Side-chain replacements in a nanobody against a cyanobacterial toxin

The target was a toxin from Cyanophyceae, or possibly one domain of it: MNQVFKRPLAETDLDEIWDYIAEDSPERAANFLRKLYTKMQILVASPNIGRKRDELAPGLRSFPYGNYVIFYVPTENGIDVVRVLQGSRDVEQVFQSTEDKAETE

The starting design was a 118-residue nanobody: QWQLVESGGGLVQAGGSLRLSCTASGFTDSTYNSGWYRQTAGNEREWVAFISRYGKATYADSVKGRFTISRDNAKNTVYLQMNSLKPEDTAVYYCAAVETHEDVEFHWGQGTPVTVSS

This is the structural model for those sequences.
Amino acid sequence: MNQVFKRPLAETDLDEIWDYIAEDSPERAANFLRKLYTKMQILVASPNIGRKRDELAPGLRSFPYGNYVIFYVPTENGIDVVRVLQGSRDVEQVFQSTEDKAETE
Amino acid sequence: QWQLVESGGGLVQAGGSLRLSCTASGFTDSTYNSGWYRQTAGNEREWVAFISRYGKATYADSVKGRFTISRDNAKNTVYLQMNSLKPEDTAVYYCAAVETHEDVEFHWGQGTPVTVSS
């Protein structure tokens, strides 16, 4: 039973977040990622609490955590995490690139 | 199941060198986040050095310039080269591997004791 699915680009995003924080402290990176994964479980339980972002991609929602934003689509059994990006990123450009590489919609 | 085995600890004179090894088994990914920690009796485990899955190394301030972490992916082995050892480096040294994809989990070896005498 898969409650949280992460797309390959989202997994890459999470690796980059780990690497960035772990350069300062592996313990801080671990704490941050644990809390981030806890937020993903909260979204599984309450998938509609994220802001609707249909302007970026159909069914997309966003939920902020720290300097990052979790972009996800609710699914029948949980959530599909599409990206996890710094809040300062130009998300319209990112999702245009991500949509070009995404699965059939 | 992950299994980590440290080796290379022992007794050494201050100013000397040791090389610790940590061989990992029980997982299929040849690249992983890993590091070295140390602990003295009655104290919390202290981070010493870390190497990312991509090979980027970072160090605690107390060991910078003296210790070097490296990894041989073909052998699933992480090394800690310890130079210019001081009596305060005396501790049990633990290897850690860190999984980050589904949850953040630290996997620990049994530890290898290092004693640095004056």
């Amino acid at each position: 039973m898969n409650q949280v699915f992460k797309r390959p680009l989202a997994e890459t995003d999470l690796d980059e977040i780990w690497d960035y924080i772990a350069e300062d402290s592996p313990e801080r990176a671990a704490n941050f990622l644990r809390k981030l994964y806890t937020k993903m479980q909260i979204l599984v339980a309450s998938p509609n609490i994220g802001r609707k972002r249909d302007e970026l991609a159909p069914g997309l929602r966003s939920f902020p955590y720290g300097n990052y934003v979790i972009f996800y689509v609710p699914t029948e059994n949980g959530i599909d995490v599409v990206r996890v990006l710094q809040g300062s990123r130009d998300v319209e450009q990112v999702f245009q690139s991500t949509e070009d590489k995404a699965e059939t919609e | 199941q992950w299994q980590l085995v440290e080796s290379g600890g022992g007794l050494v004179q201050a100013g000397g060198s040791l090389r610790l090894s940590c061989t990992a088994s029980g997982f299929t990914d040849s690249t992983y986040n890993s590091g070295w920690y140390r602990q003295t009796a009655g104290n919390e485990r202290e981070w010493v050095a870390f190497i990312s899955r991509y090979g980027k190394a970072t160090y605690a301030d107390s060991v910078k310039g003296r210790f070097t972490i490296s990894r041989d992916n073909a052998k699933n082995t992480v090394y800690l080269q310890m130079n210019s050892l001081k009596p305060e480096d005396t501790a049990v040294y633990y290897c850690a591997a860190v999984e980050t994809h589904e949850d953040v989990e630290f996997h620990w070896g049994q530890g290898t004791p290092v004693t640095v005498s004056s």

All structures and binding outcomes here were computed rather than measured. Residues are numbered sequentially along each chain, not by an antibody scheme.

The starting nanobody sat against a mostly helical surface. Its Asn33 in CDR1, Phe50 in CDR2, and Val98 and Thr100 in CDR3 gathered around target Trp18. Within CDR2, Arg53 and Lys56 formed salt bridges to target Asp15 and Glu23, while Tyr54 rested on target Asp19. Framework Trp47 lay against target Pro26, and CDR3 reached across target Ala30, Leu33, Arg34 and Tyr37. Each variant was made from the running best, initially this design.

1. For the variant combining Phe50 to Trp, Val98 to Gln and Thr100 to Val, the predicted strength of binding shrank. All three original residues had packed against target Trp18, and the variant could not be placed reliably. Added bulk or polarity beside that ring may have been responsible, but the effects could not be separated.

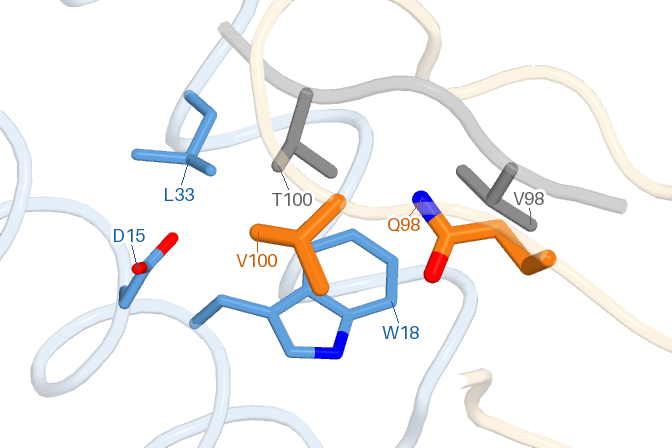
Thr100 to Val and Val98 to Gln, with old side chains gray, new ones orange, and target Asp15, Trp18 and Leu33 blue. These views use one predicted model apiece and draw its polar contacts as dashes; the text goes by what most predictions agree on, which may be fewer bonds.

2. Modelling placed Phe50 to Met, Thr100 to Ile and Val104 to Met, taken together, level with the running best. Met50 preserved the packing on target Trp18 and Pro26. Met104 gained target Trp18, but position 100 lost target Leu33 and binder Tyr54 left target Asp19, so gains and losses may have cancelled.

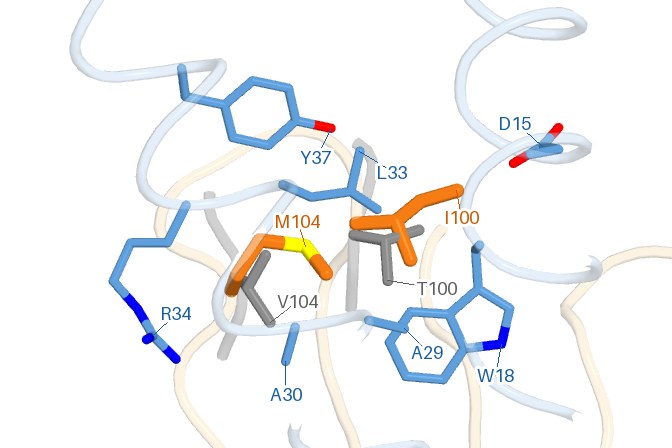
Val104 to Met and Thr100 to Ile near target Trp18, Leu33 and Tyr37.

3. Arg53 to Leu, Tyr54 to His and Thr100 to Val were together predicted to be about indistinguishable from the running best. Leucine gave up the salt bridge to target Asp15. New hydrogen bonds, from binder His54 to target Asp19 and binder His101 to target Asp15, perhaps compensated. Val100 kept threonine's contacts.

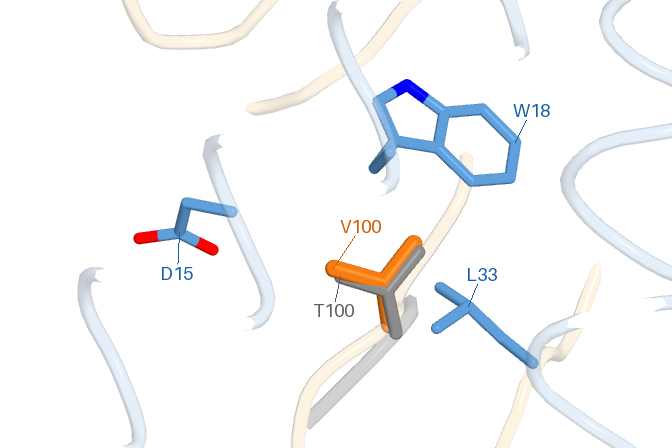
Thr100 to Val beside target Asp15, Trp18 and Leu33.

4. In the Tyr54 to Trp variant, modelled recognition of the target was intact but no better. The side chain left target Asp19 to pack against and hydrogen-bond with target Asp15. Binder Arg53 lost its salt bridge to that same aspartate, suggesting an even trade.

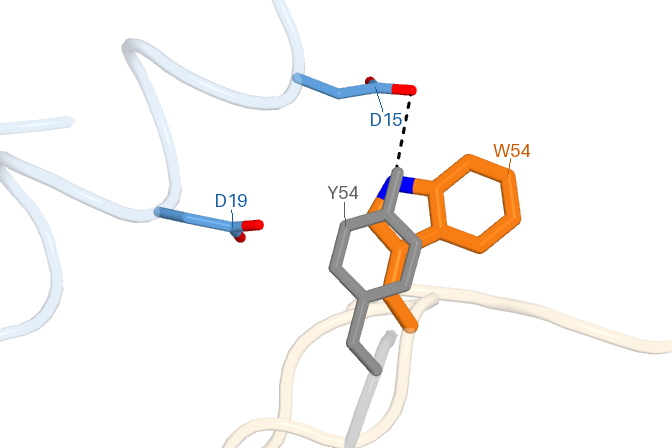
Tyr54 to Trp with target Asp15 and Asp19.

5. Thr100 to Tyr with Val104 to Leu was predicted to leave binding unchanged. Tyr100 hydrogen-bonded to target Asp15 but abandoned target Trp18, Leu33 and Tyr37, while Leu104 lost target Ala30. A new salt bridge between binder Glu105 and target Arg34 may have offset the lost packing.

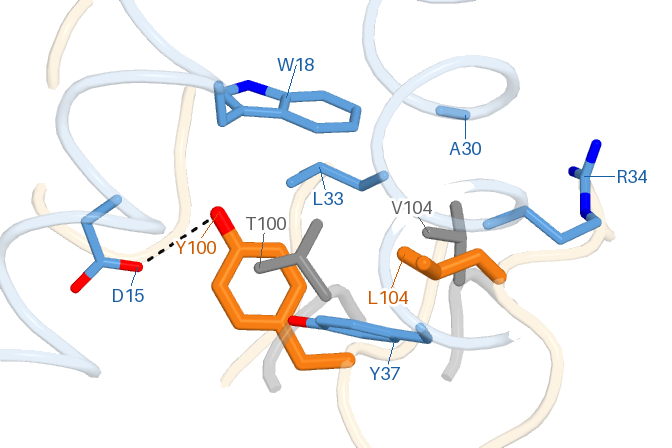
Val104 to Leu and Thr100 to Tyr among target Asp15, Trp18, Leu33 and Arg34.

6. With Phe50 to Trp, Thr58 to Glu and His101 to Ala, the computed interaction suffered badly. No dependable pose emerged. Thr58 had rested on target Glu23, so a glutamate there might have met charge repulsion. Both variants containing Trp50 fared poorly, although neither tested it alone.

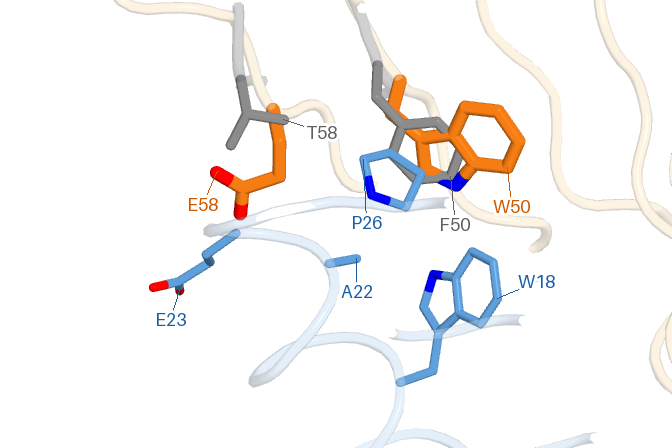
Phe50 to Trp and Thr58 to Glu near target Trp18, Glu23 and Pro26.

7. For the Val104 to Ile variant, predicted binding strength fell. Valine had nestled among target Ala30, Leu33, Arg34 and Tyr37; with isoleucine, the placement became uncertain. Size alone was an unconvincing explanation, because methionine and leucine had been tolerated in combinations.

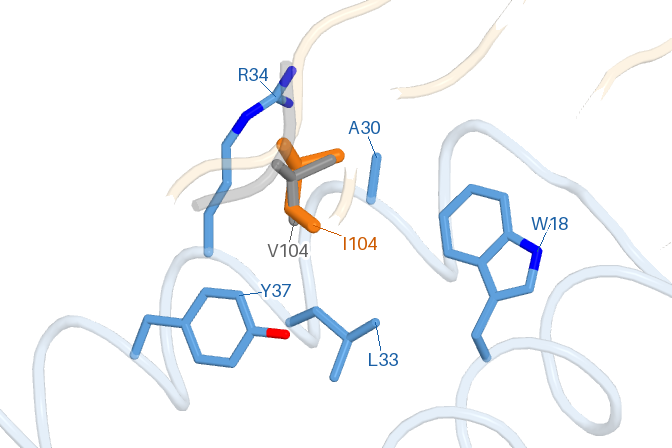
Val104 to Ile with target Ala30, Leu33, Arg34 and Tyr37.

8. Modelling Phe106 to Met against the target placed it below the running best. The phenyl ring had covered target Ala30, and the variant yielded no trustworthy pose. A broad, rigid ring may cover the small alanine better than a flexible chain does.

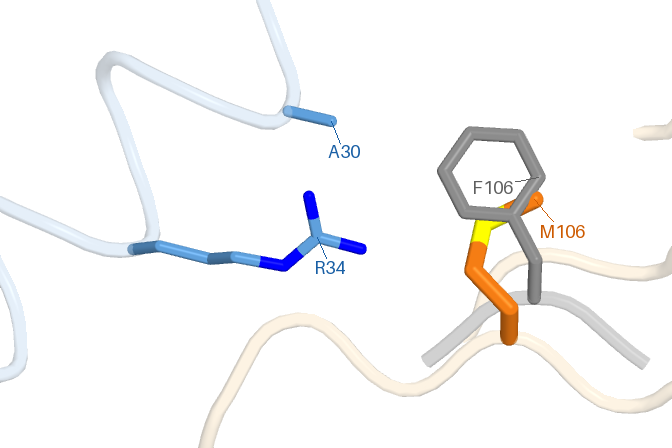
Phe106 to Met beside target Ala30 and Arg34.

9. Thr100 to Ile was predicted to bind far more tightly and became the running best. Isoleucine kept the packing on target Trp18 and Leu33 and the backbone hydrogen bond to target Tyr37, and also reached target Asp15. Neighbouring binder His101 gained hydrogen bonds to target Asp15 and the backbone of target Glu11. Exchanging a hydroxyl for more hydrocarbon probably suited this nonpolar patch. In variant 2, the accompanying replacements had apparently masked the benefit.

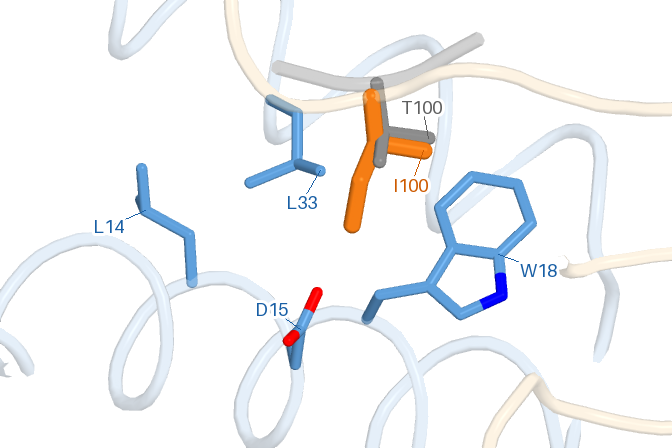
Thr100 to Ile among target Leu14, Asp15, Trp18 and Leu33.

10. In the Phe106 to Asn variant, predicted recognition was far poorer. The short polar side chain lost target Ala30 and found no lasting partner, and binder His101 lost its hydrogen bond to target Glu11. Together with the methionine result, this suggested that the ring mattered.

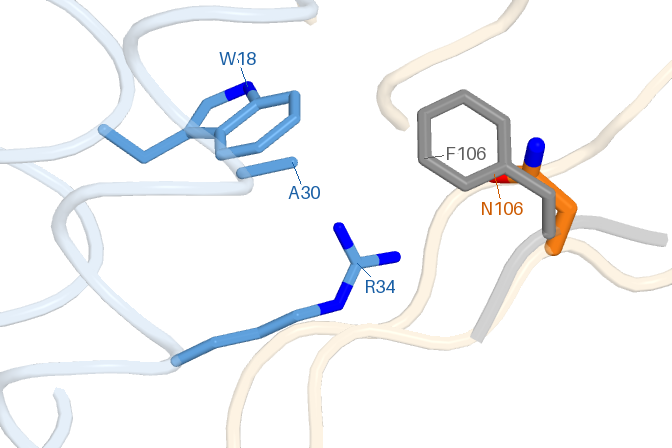
Phe106 to Asn near target Trp18, Ala30 and Arg34.

11. Tyr54 to Thr with Glu99 to Asp was predicted to strengthen binding, and both were carried forward. Tyr54 had by then been hydrogen-bonding to target Asp15; threonine still packed there but bonded to target Asp19, as binder Ser52 now did too. The framework gained packing through binder Trp47 on target Ser25 and the binder's own Tyr37 on target Glu27, although CDR3 lost some contacts. A smaller residue may have let CDR2 settle closer, but Asp99, despite lacking a stable target contact, could have contributed indirectly.

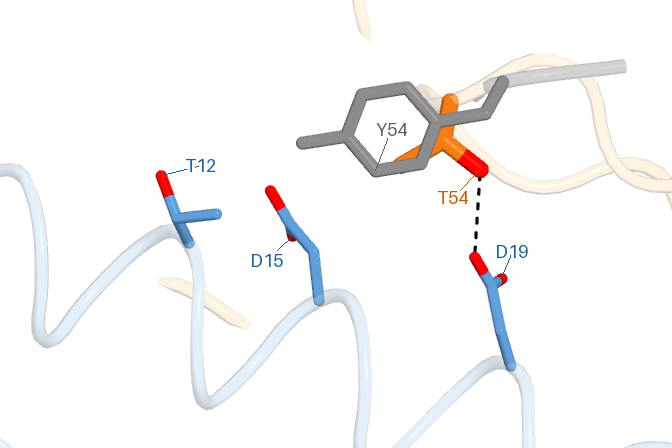
Tyr54 to Thr with target Thr12, Asp15 and Asp19.

12. With Tyr32 to Val and Val98 to Ile, the modelled interaction was essentially unaffected, and the pair was not kept. Position 32 made no lasting contact either way, and Ile98 packed on target Trp18 as valine had. Binder Phe106 gained packing on target Glu27, while binder Arg53 lost its packing on target Asp15.

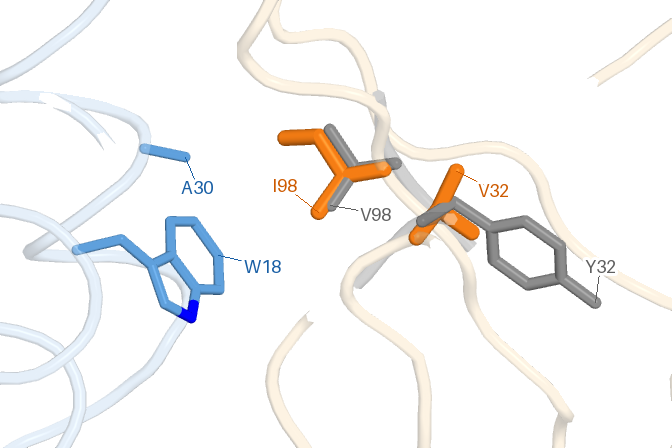
Val98 to Ile and Tyr32 to Val, with target Trp18 and Ala30.

13. For Phe50 to Tyr with Ser52 to Phe, predicted binding strength shrank sharply. Tyr50 hydrogen-bonded to target Trp18 but left target Pro26. Phe52 traded serine's hydrogen bond to target Asp19 for broad packing, and framework contacts with target Ser25 and Glu27 disappeared. The added bulk may have levered the framework away.

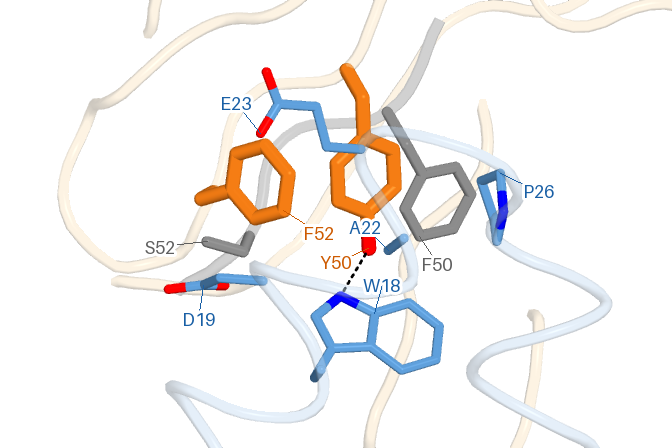
Ser52 to Phe and Phe50 to Tyr near target Trp18, Asp19 and Pro26.

14. Modelling placed the combination of Tyr32 to Val, Ser52 to Arg and Glu102 to Ser below the running best. Contacts at positions 32 and 102 stayed negligible. Arg52 packed on target Trp18 and Asp19 and bonded to the latter's backbone, while binder Lys56 lost packing on target Asp19 and Glu23. Arginine might seem suited to this acidic surface, but it formed no salt bridge and perhaps crowded its neighbours.

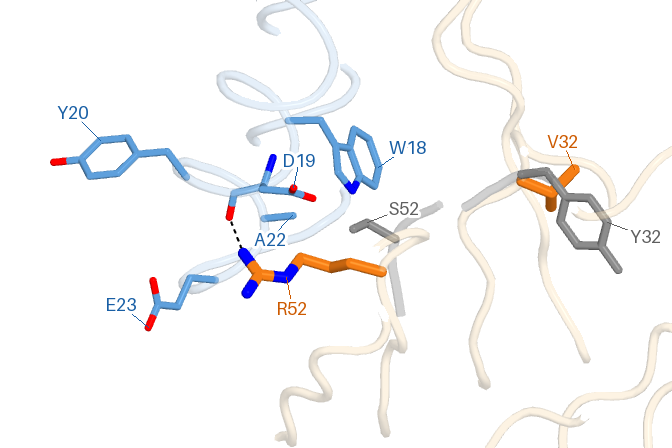
Ser52 to Arg and Tyr32 to Val, with target Trp18, Asp19 and Glu23.

15. Ile100 to Tyr was predicted to bind more loosely than the running best. Tyrosine retained isoleucine's contacts, added packing on target Leu14 and Asp15, and hydrogen-bonded to that aspartate. Binder Arg53 lost its packing there, but the contacts did not clearly explain the decline.

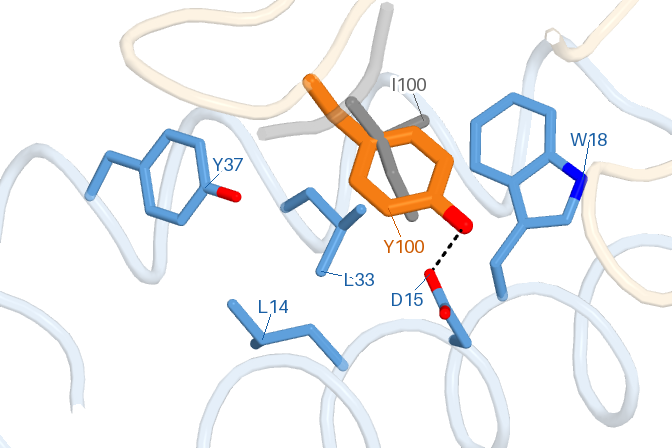
Ile100 to Tyr among target Leu14, Asp15, Trp18 and Leu33.

16. In the variant with Asp29 to Phe, Tyr32 to Val and Val98 to Ile, predicted recognition was better, and it became the running best. Ile98 still packed on target Trp18, and neither CDR1 position touched the target consistently. The last two replacements had been neutral in variant 12, which pointed to Phe29, at least in their company. The contacts did not explain the gain; an effect on loop shape was one possibility.

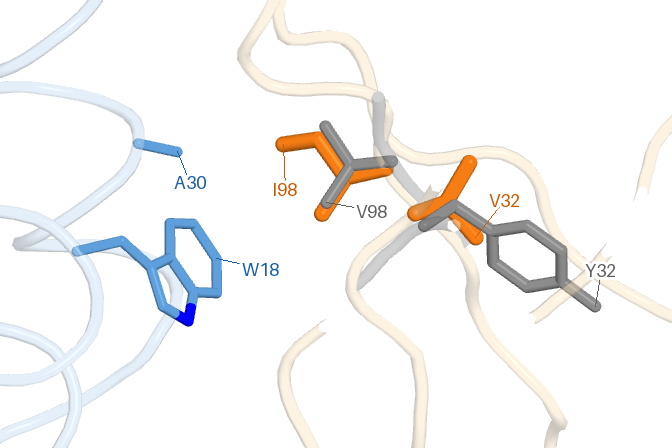
Val98 to Ile and Tyr32 to Val, shown with target Trp18 and Ala30.

17. Glu102 to Trp was predicted to leave binding unchanged and was not kept. Glutamate had only grazed target Tyr37, and tryptophan found no stable partner. This position apparently contributed little to the interface, whatever its size or charge.

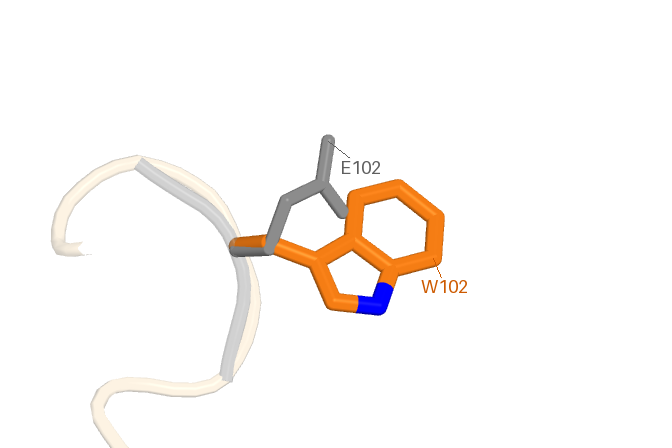
Glu102 to Trp, with no target residue near enough to draw.

18. With Asn33 to Glu, His101 to Tyr and Val104 to Lys, the computed interaction suffered greatly. Glu33 brought negative charge close to target Asp15 and Asp19, and Lys104 lost valine's packing on target Ala30. Tyr101 kept histidine's contacts and added target Leu14. The two new charges were therefore the likelier causes, though neither was isolated.

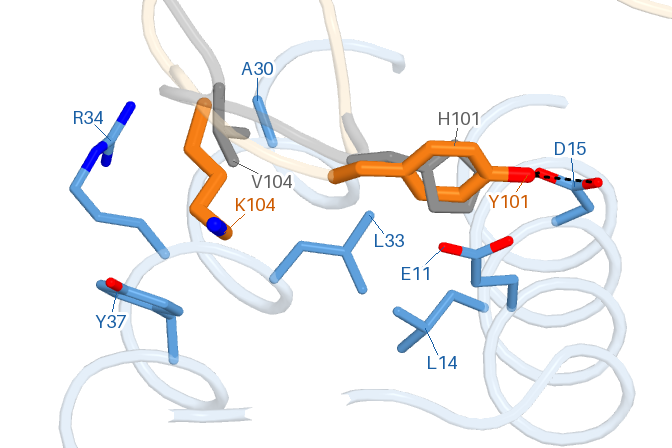
His101 to Tyr and Val104 to Lys near target Glu11, Asp15, Ala30 and Arg34.

19. For Arg53 to Tyr with Ile98 to Glu, predicted binding strength dropped steeply, and no reliable pose remained. The pair removed the charge that had paired with target Asp15 and put a carboxylate where hydrocarbon had met target Trp18. Either could have been costly.

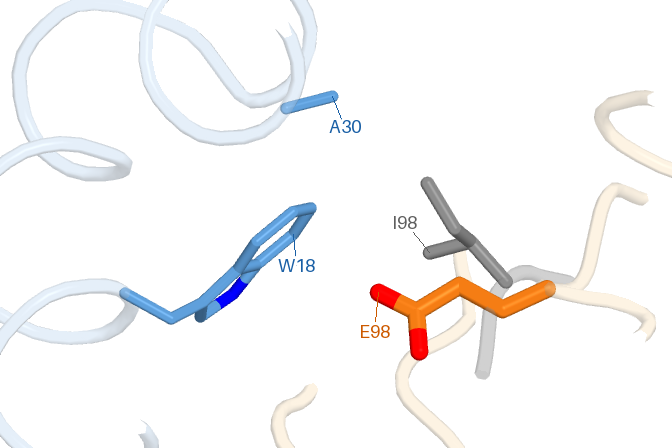
Ile98 to Glu, laid onto the earlier design's pose, with target Trp18 and Ala30.

The overall best was variant 16, predicted to bind far better than the start. It carried Asp29 to Phe, Tyr32 to Val, Tyr54 to Thr, Val98 to Ile, Glu99 to Asp and Thr100 to Ile.

Its sequence was: QWQLVESGGGLVQAGGSLRLSCTASGFTFSTVNSGWYRQTAGNEREWVAFISRTGKATYADSVKGRFTISRDNAKNTVYLQMNSLKPEDTAVYYCAAIDIHEDVEFHWGQGTPVTVSS

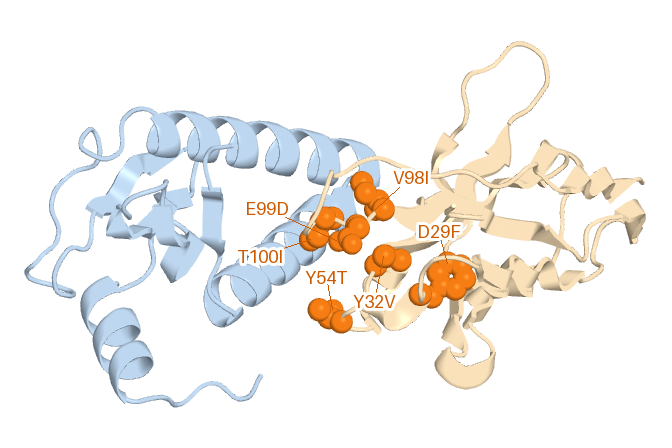
The final complex, with the target pale blue, the binder pale orange and side chains that differ from the start as orange spheres.

Against this target, the predictions favored nonpolar cover for Trp18 and the patch around Ala30 and Leu33. On the binder, that meant isoleucine at 100 above all, with phenylalanine at 106, valine or isoleucine at 98, and Phe50 and Val104 retained. Along the target's acidic stretch from Glu11 to Glu23, they favored positive charges and hydrogen-bond donors: binder Arg53, Lys56 and His101, with small hydroxyl side chains at 52 and 54. Framework Trp47 completed the interface around target Pro26.

Single replacements argued against losing the ring at binder position 106, against isoleucine at 104, and against tyrosine in place of isoleucine at 100. Combined replacements argued, less certainly, against bulk at 52, tryptophan or tyrosine at 50, polar residues at 98, lysine at 104, and negative charge at 33 or 58, where the binder faced the target's own acidic side chains.